# Side-chain changes in a minibinder against a DUF1330 protein

The target is a DUF1330 domain-containing protein from Gammaproteobacteria: MIVISNFEVTKGYEVWKKAFESNEAMRQKNNVKVIAYGHEKGNESNVYTVVEMNSIEDKKLKEPNMIESRENAGVNHASLKITSLSE

The starting design is a helical minibinder of 91 residues: SMSIEELNEMLFKEDLRIMQKGLKEMIDSASVEEIKSYIYDFKAHIIIQFGDLPDSFYDILEKLQEEGITQEQMKEITEELLEVIKKLLAQ

Structure prediction before any mutation:
Amino acid sequence: MIVISNFEVTKGYEVWKKAFESNEAMRQKNNVKVIAYGHEKGNESNVYTVVEMNSIEDKKLKEPNMIESRENAGVNHASLKITSLSE
Amino acid sequence: SMSIEELNEMLFKEDLRIMQKGLKEMIDSASVEEIKSYIYDFKAHIIIQFGDLPDSFYDILEKLQEEGITQEQMKEITEELLEVIKKLLAQ
């Protein structure tokens, strides 16, 4: 399904973008396909991502993990909005 | 000059702090469905941003799939998730 995320980043768009792009291999491993991402024109702190992924509501991913020792940087978010598109 | 690993750690921990604050605000005041939706939204956010989700989250998410979760049960699940977040932040 298509998932649109919207959130504020507090440490700059370029900082967020660098971290986001660094995680592409892990996203591919977990079947998260990035369609698009960027910030609102004229508002570099207001980020949108558009991805194709499995359902957000259910089931443990089948695969074990190596995450417990991996520190991932995320985005600071004052307001997270997630919209799932159905056909 | 922060390494990519340090940058990811910083941003991930900031997201965990946001989630922690939200859960603490909701635990005694929000409905089961509101808390459940919040947890799923943060799950999706973490997977999208970082490509993966810590294993300790999956055990808790499994509990959310039960039908008929009561307010008392949701409070217990939320407290368990808050403890997981606290441990992740302490790393």

The site spans helix, strand and loop surfaces. The binder's first helix lies against target K18, A19, S22 and N23, all helical. Its second helix reaches target F7, V51 and M53 on the strands and I56 and E57 in a loop, while binder Q49 hydrogen-bonds to target W16 and, through its backbone, to N23 and R27.

All structures and binding outcomes here are predicted rather than measured. Each round alters the baseline, the best design so far, and is compared with it.

## Round 1: E14Q

E14Q, in the first helix, leaves predicted binding essentially unchanged. The glutamate only grazes target K11, whereas the neutral glutamine hydrogen-bonds to target T10. The pose shifts and binder Q65 meets target K62, but these contacts bring no net advantage, and the starting design remains the baseline.

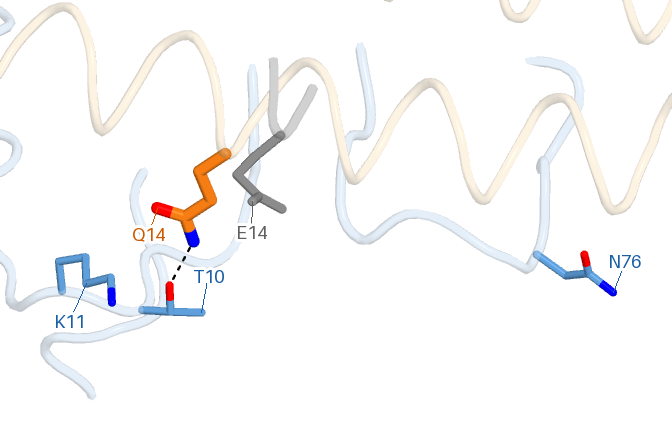
E14Q beside target T10, K11 and N76, with the old side chain in gray, the new in orange and target residues in blue. Each close-up shows one of several predicted models, with close polar atoms joined by dashes; the text counts only contacts that most of the models share.

## Round 2: H45I

With H45I, in the second helix, predicted affinity falls. The histidine rests against target F7, V75 and L80, while isoleucine keeps only L80. The binder also moves, and its Q49 loses target F7. A flat ring may fit here better than a branched aliphatic group, and H45 stays.

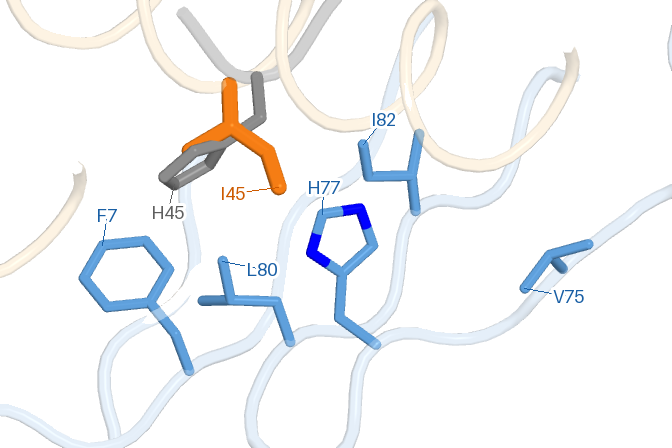
H45I with target F7, V75, H77, L80 and I82.

## Round 3: N8H

The first-helix change N8H comes out behind in the prediction. Asparagine touches target A19 and hydrogen-bonds to both S22 and N23. In a shifted pose, histidine retains A19 and S22 but loses the bond to N23, suggesting that the compact amide is better shaped to bridge the two polar residues.

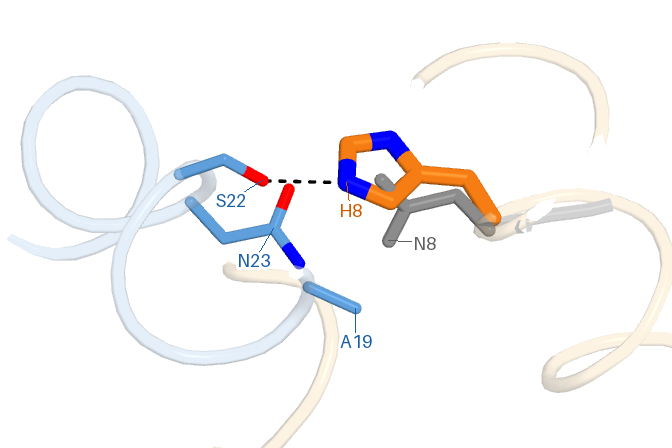
N8H near target A19, S22 and N23, with the old binder laid onto the new pose.

## Round 4: P54F

P54F, in the loop after the second helix, sharply reduces predicted binding. The proline has no consistent contact with the target, and the variant cannot be placed reliably, so contacts do not explain the loss. Proline restricts the backbone and may help hold this loop in shape.

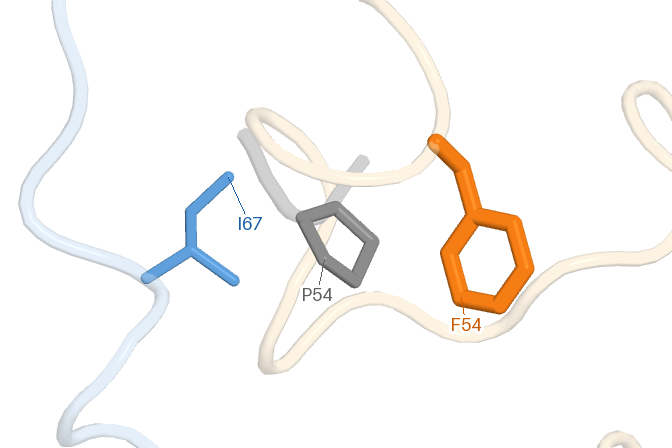
P54F near target I67, with the variant laid onto the earlier design's pose.

## Round 5: I47F

I47F, in the second helix, improves predicted binding. Isoleucine only skims target R27, V32 and M53, whereas phenylalanine settles against N30, V32 and M53. The pose adjusts, bringing binder Q65 to target E63. The larger ring probably fills a partly hydrophobic space that isoleucine leaves open. This variant becomes the baseline.

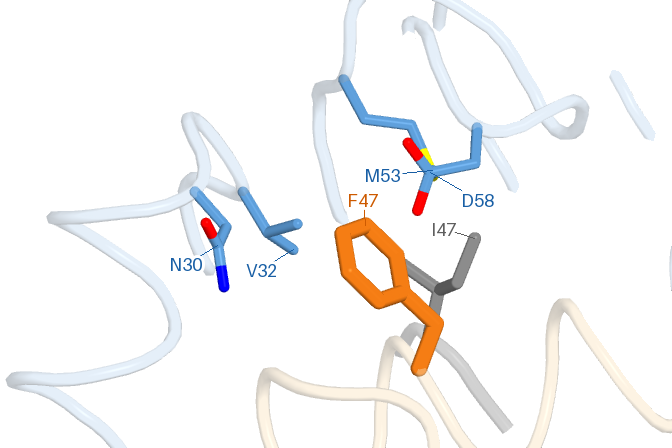
I47F among target N30, V32, M53 and D58.

## Round 6: N8G

N8G is expected to hurt binding severely. Glycine loses the hydrogen bonds to target S22 and N23 and scarcely reaches A19. Binder L11 now touches target A19 and binder D55 forms a salt bridge with target K60, but neither compensates. As with N8H, the paired hydrogen bonds appear important, and glycine may also weaken the helix.

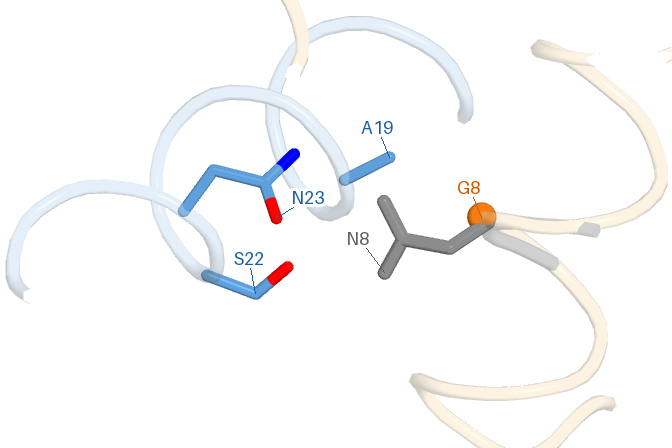
N8G opposite target A19, S22 and N23.

## Round 7: I4W+I48L

The pair I4W+I48L is far inferior by the score. In the baseline, binder I4 lies against target K18 and S22, while binder I48 contacts target V51 and M53 and makes a backbone hydrogen bond to R27. The variant yields no dependable complex. Tryptophan's bulk, leucine's different branching or both could be responsible.

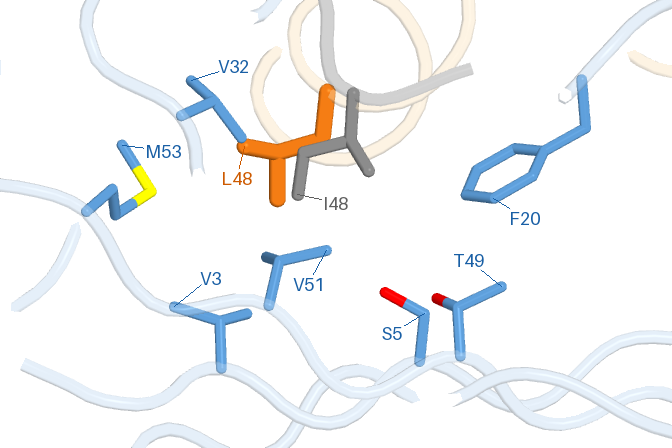
I48L with target V3, S5, F20, V32, T49, V51 and M53.

## Round 8: F42A

Predicted binding is about the same with F42A, in the second helix. The phenylalanine leans on target L80, which alanine hardly reaches. Removing a whole ring at so little cost suggests that this contact is dispensable, although the change offers no gain and is not kept.

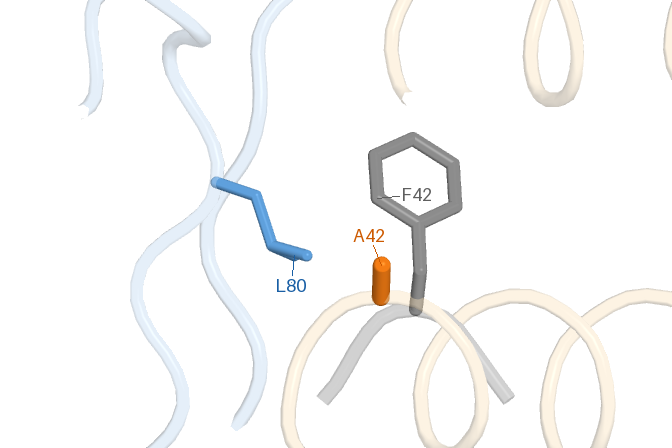
F42A next to target L80.

## Round 9: I4E+H45S

Predicted affinity falls steeply with I4E+H45S. Glutamate introduces a charge where binder I4 meets target K18 and S22, and serine removes the ring that lies against target F7 and L80. No reliable binding arrangement emerges. The result is consistent with the cost of replacing H45 in round 2, but cannot be assigned to either change alone.

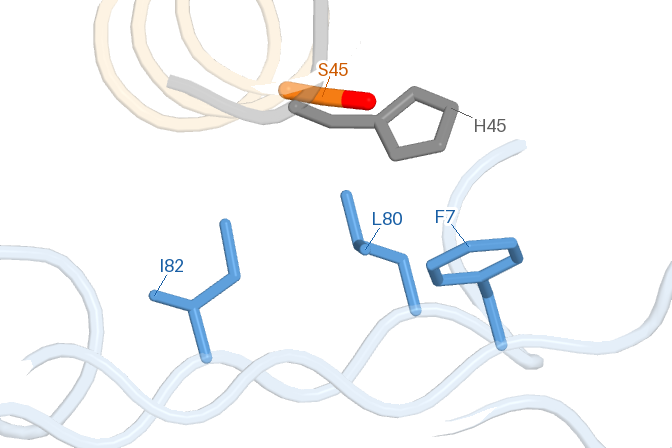
H45S beside target F7, L80 and I82.

## Round 10: G51I

G51I, just beyond the second helix, is inferior by the score. The glycine backbone hydrogen-bonds to target N30, and isoleucine trades that bond for packing against M26, R27 and N30. Meanwhile, binder D52 loses target M26 and binder Q65 loses target E63. The loop seems to gain more from glycine's close approach and flexibility than from extra hydrophobic surface.

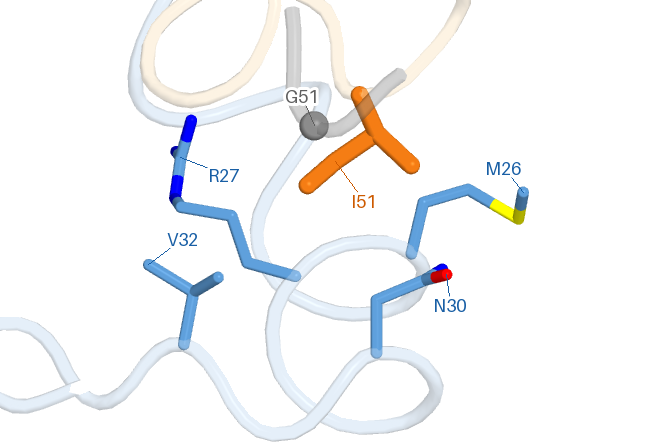
G51I with target M26, R27, N30 and V32.

## Round 11: D41N+I48R

D41N+I48R, both in the second helix, comes out far behind in the prediction. Binder D41 has only glancing contacts with target I67, R70, L80 and I82, whereas binder I48 sits against the nonpolar target V51 and M53. The variant has no trustworthy placement. Burying a charged arginine is a plausible cause, although its effect cannot be separated from that of D41N.

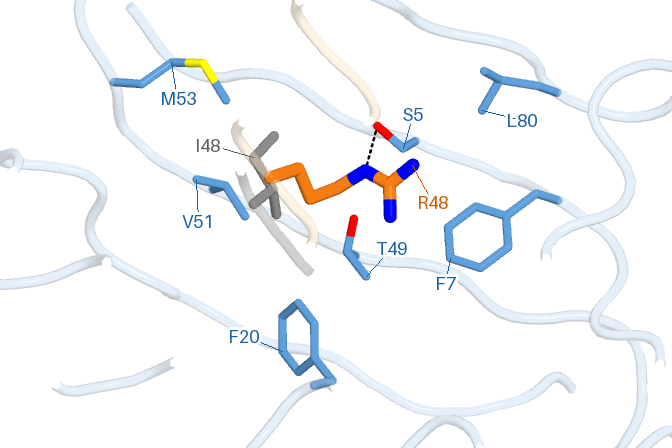
I48R with target S5, F7, F20, T49, V51, M53 and L80.

## Round 12: H45L+Q65Y

H45L+Q65Y reduces predicted binding. Leucine preserves the histidine's contacts with target F7 and L80. In the third helix, tyrosine still touches target L61 but lacks the glutamine's hydrogen bond to that residue's backbone and its contact with E63. Binder Q49 gains packing against target W16 while losing F7 and F20, and binder N8 loses target A19. Either change could underlie these scattered losses.

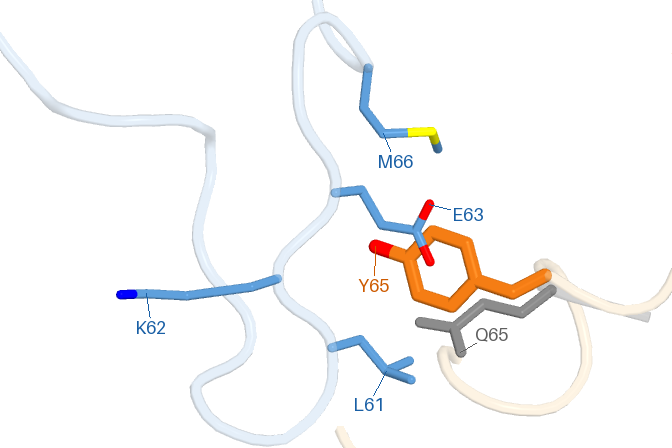
Q65Y beside target L61, K62, E63 and M66.

## Round 13: E33D+K43F

With E33D+K43F, both in the second helix, predicted affinity rises markedly. Position 33 makes no lasting target contact with either side chain. At position 43, lysine touches target I56 and E57, while phenylalanine touches only I56. The pose shifts so that binder Y40 also reaches target I56 and binder F47 adds target L61 and K62. Binder M26 loses target V75, and binder Q65 loses target E63.

A tighter hydrophobic cluster around target I56 is a reasonable explanation, though neither change is tested alone. Both join I47F in the new baseline.

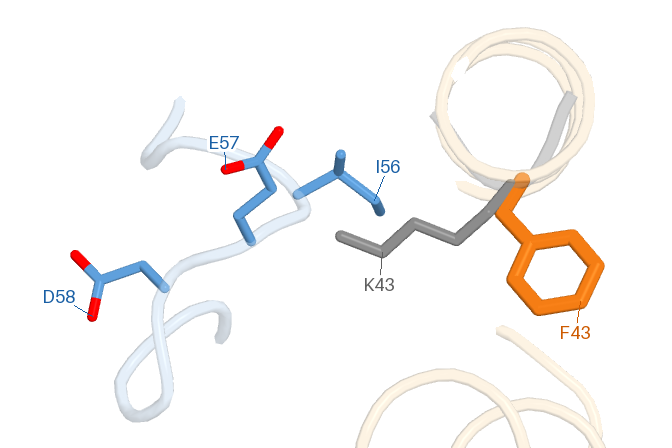
K43F with target I56, E57 and D58.

## Round 14: F47I

F47I, which restores the original residue, is expected to hurt binding. Phenylalanine spans target N30, V32, M53, L61 and K62, but isoleucine keeps only M53. Binder F43 and A44 also lose target I56, and the salt bridge from binder D52 to target K62 disappears. This agrees with round 5 and suggests that the ring helps seat its neighbours, so F47 stays.

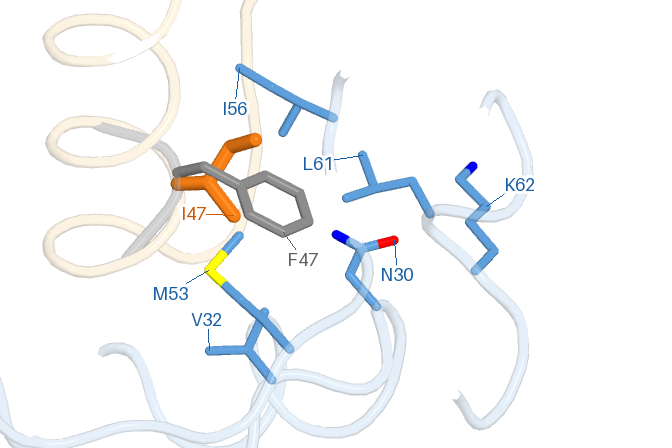
F47I among target N30, V32, M53, I56, L61 and K62.

## Round 15: I4L+F50L

I4L+F50L comes out roughly level in the prediction. Leucine at position 4 maintains contact with target K18 and S22, and position 50, ending the second helix, only brushes target N23 and M26 before and after. Binder L7, L11 and Q65 gain target A19, K11 and K59, respectively, without evident benefit. Both leucines appear tolerated, but neither is carried forward.

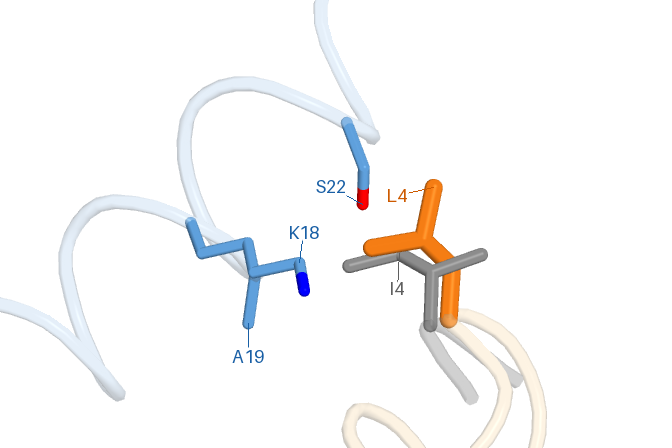
I4L against target K18, A19 and S22.

## Round 16: L61F

Predicted binding is reduced by L61F, in the binder's third helix. Both side chains contact target I56, but binder F47 now loses target K62, and binder Q65 loses its hydrogen bond to the backbone of target E57. The bulkier ring may disturb the fit along this target loop.

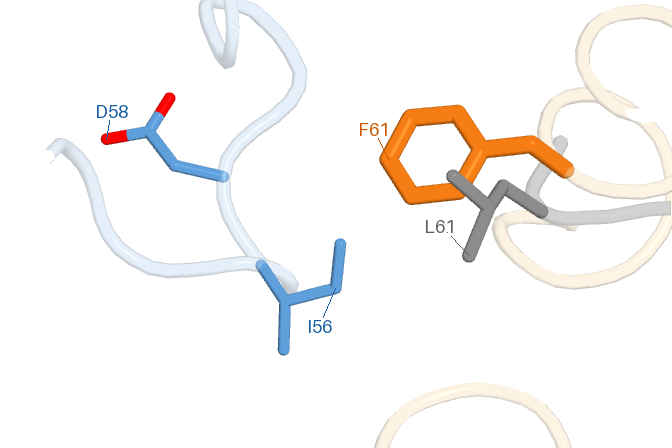
Binder L61F near target I56 and D58.

## Round 17: F47L+L61F

F47L+L61F is greatly inferior by the score. Leucine at position 47 retains target V32 and M53 but gives up target N30, L61 and K62. Binder F61 spreads from target I56 to E57, D58 and K59, while binder A44 loses target I56 and binder L7 gains target A19. The drop exceeds that for L61F alone, again pointing to the value of the ring at position 47.

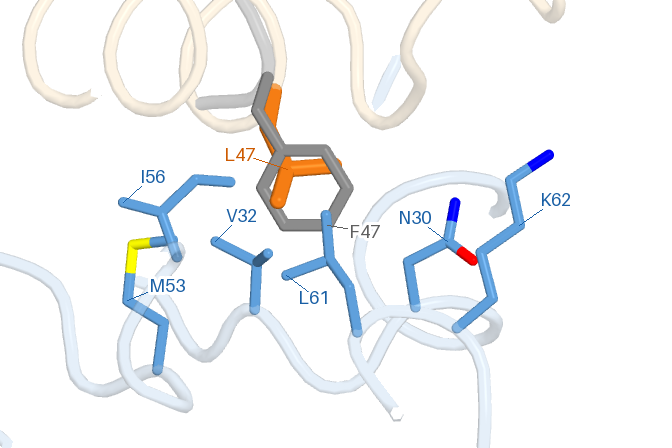
F47L among target N30, V32, M53, I56, L61 and K62.

## The resulting design: E33D+K43F+I47F

The best design overall is the baseline from round 13, which comes out far ahead of the start in the prediction and has a confidently modelled interface.

Its sequence is: SMSIEELNEMLFKEDLRIMQKGLKEMIDSASVDEIKSYIYDFFAHIFIQFGDLPDSFYDILEKLQEEGITQEQMKEITEELLEVIKKLLAQ

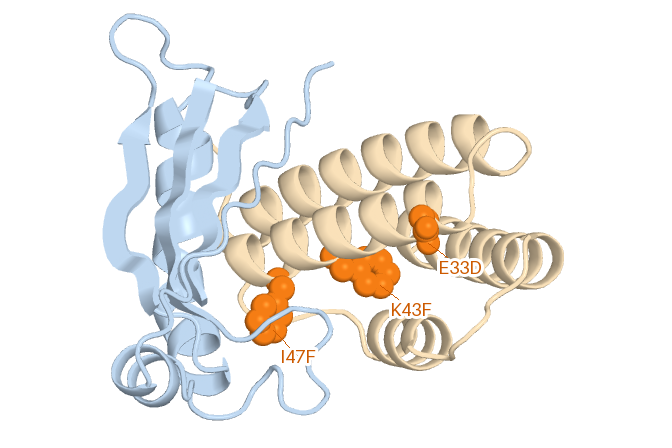
The whole final complex, with the target in pale blue, the binder in pale orange and the side chains changed by E33D+K43F+I47F as orange spheres.

## What this target wants from a binder

The predictions favor a largely hydrophobic face on the binder's second helix. Phenylalanine at position 47 covers target V32 and M53 and reaches target L61 and K62, which smaller aliphatic residues miss. Binder I48 sits on target V3, V51 and M53, while binder Y40, F43, A44 and L61 surround target I56. The evidence for F43 comes only in combination with D33.

Around this core, the predictions favor precise polar contacts: asparagine at position 8 for target S22 and N23, histidine at 45 beside target F7, and glycine at 51 for its backbone bond to target N30. Binder Q49 retains its bonds to target W16, N23 and R27, although it is never varied. Positions 14, 42 and 50 appear more permissive, and position 4 accepts leucine.

The predictions disfavor replacing binder N8, H45 or P54, shrinking F47, and adding bulk at 51 or 61. Tryptophan or glutamate at 4 and leucine or arginine at 48 are also suspect, though each is seen only in a paired change. Added contact appears useful when it leaves the neighbouring hydrogen bonds and core packing intact.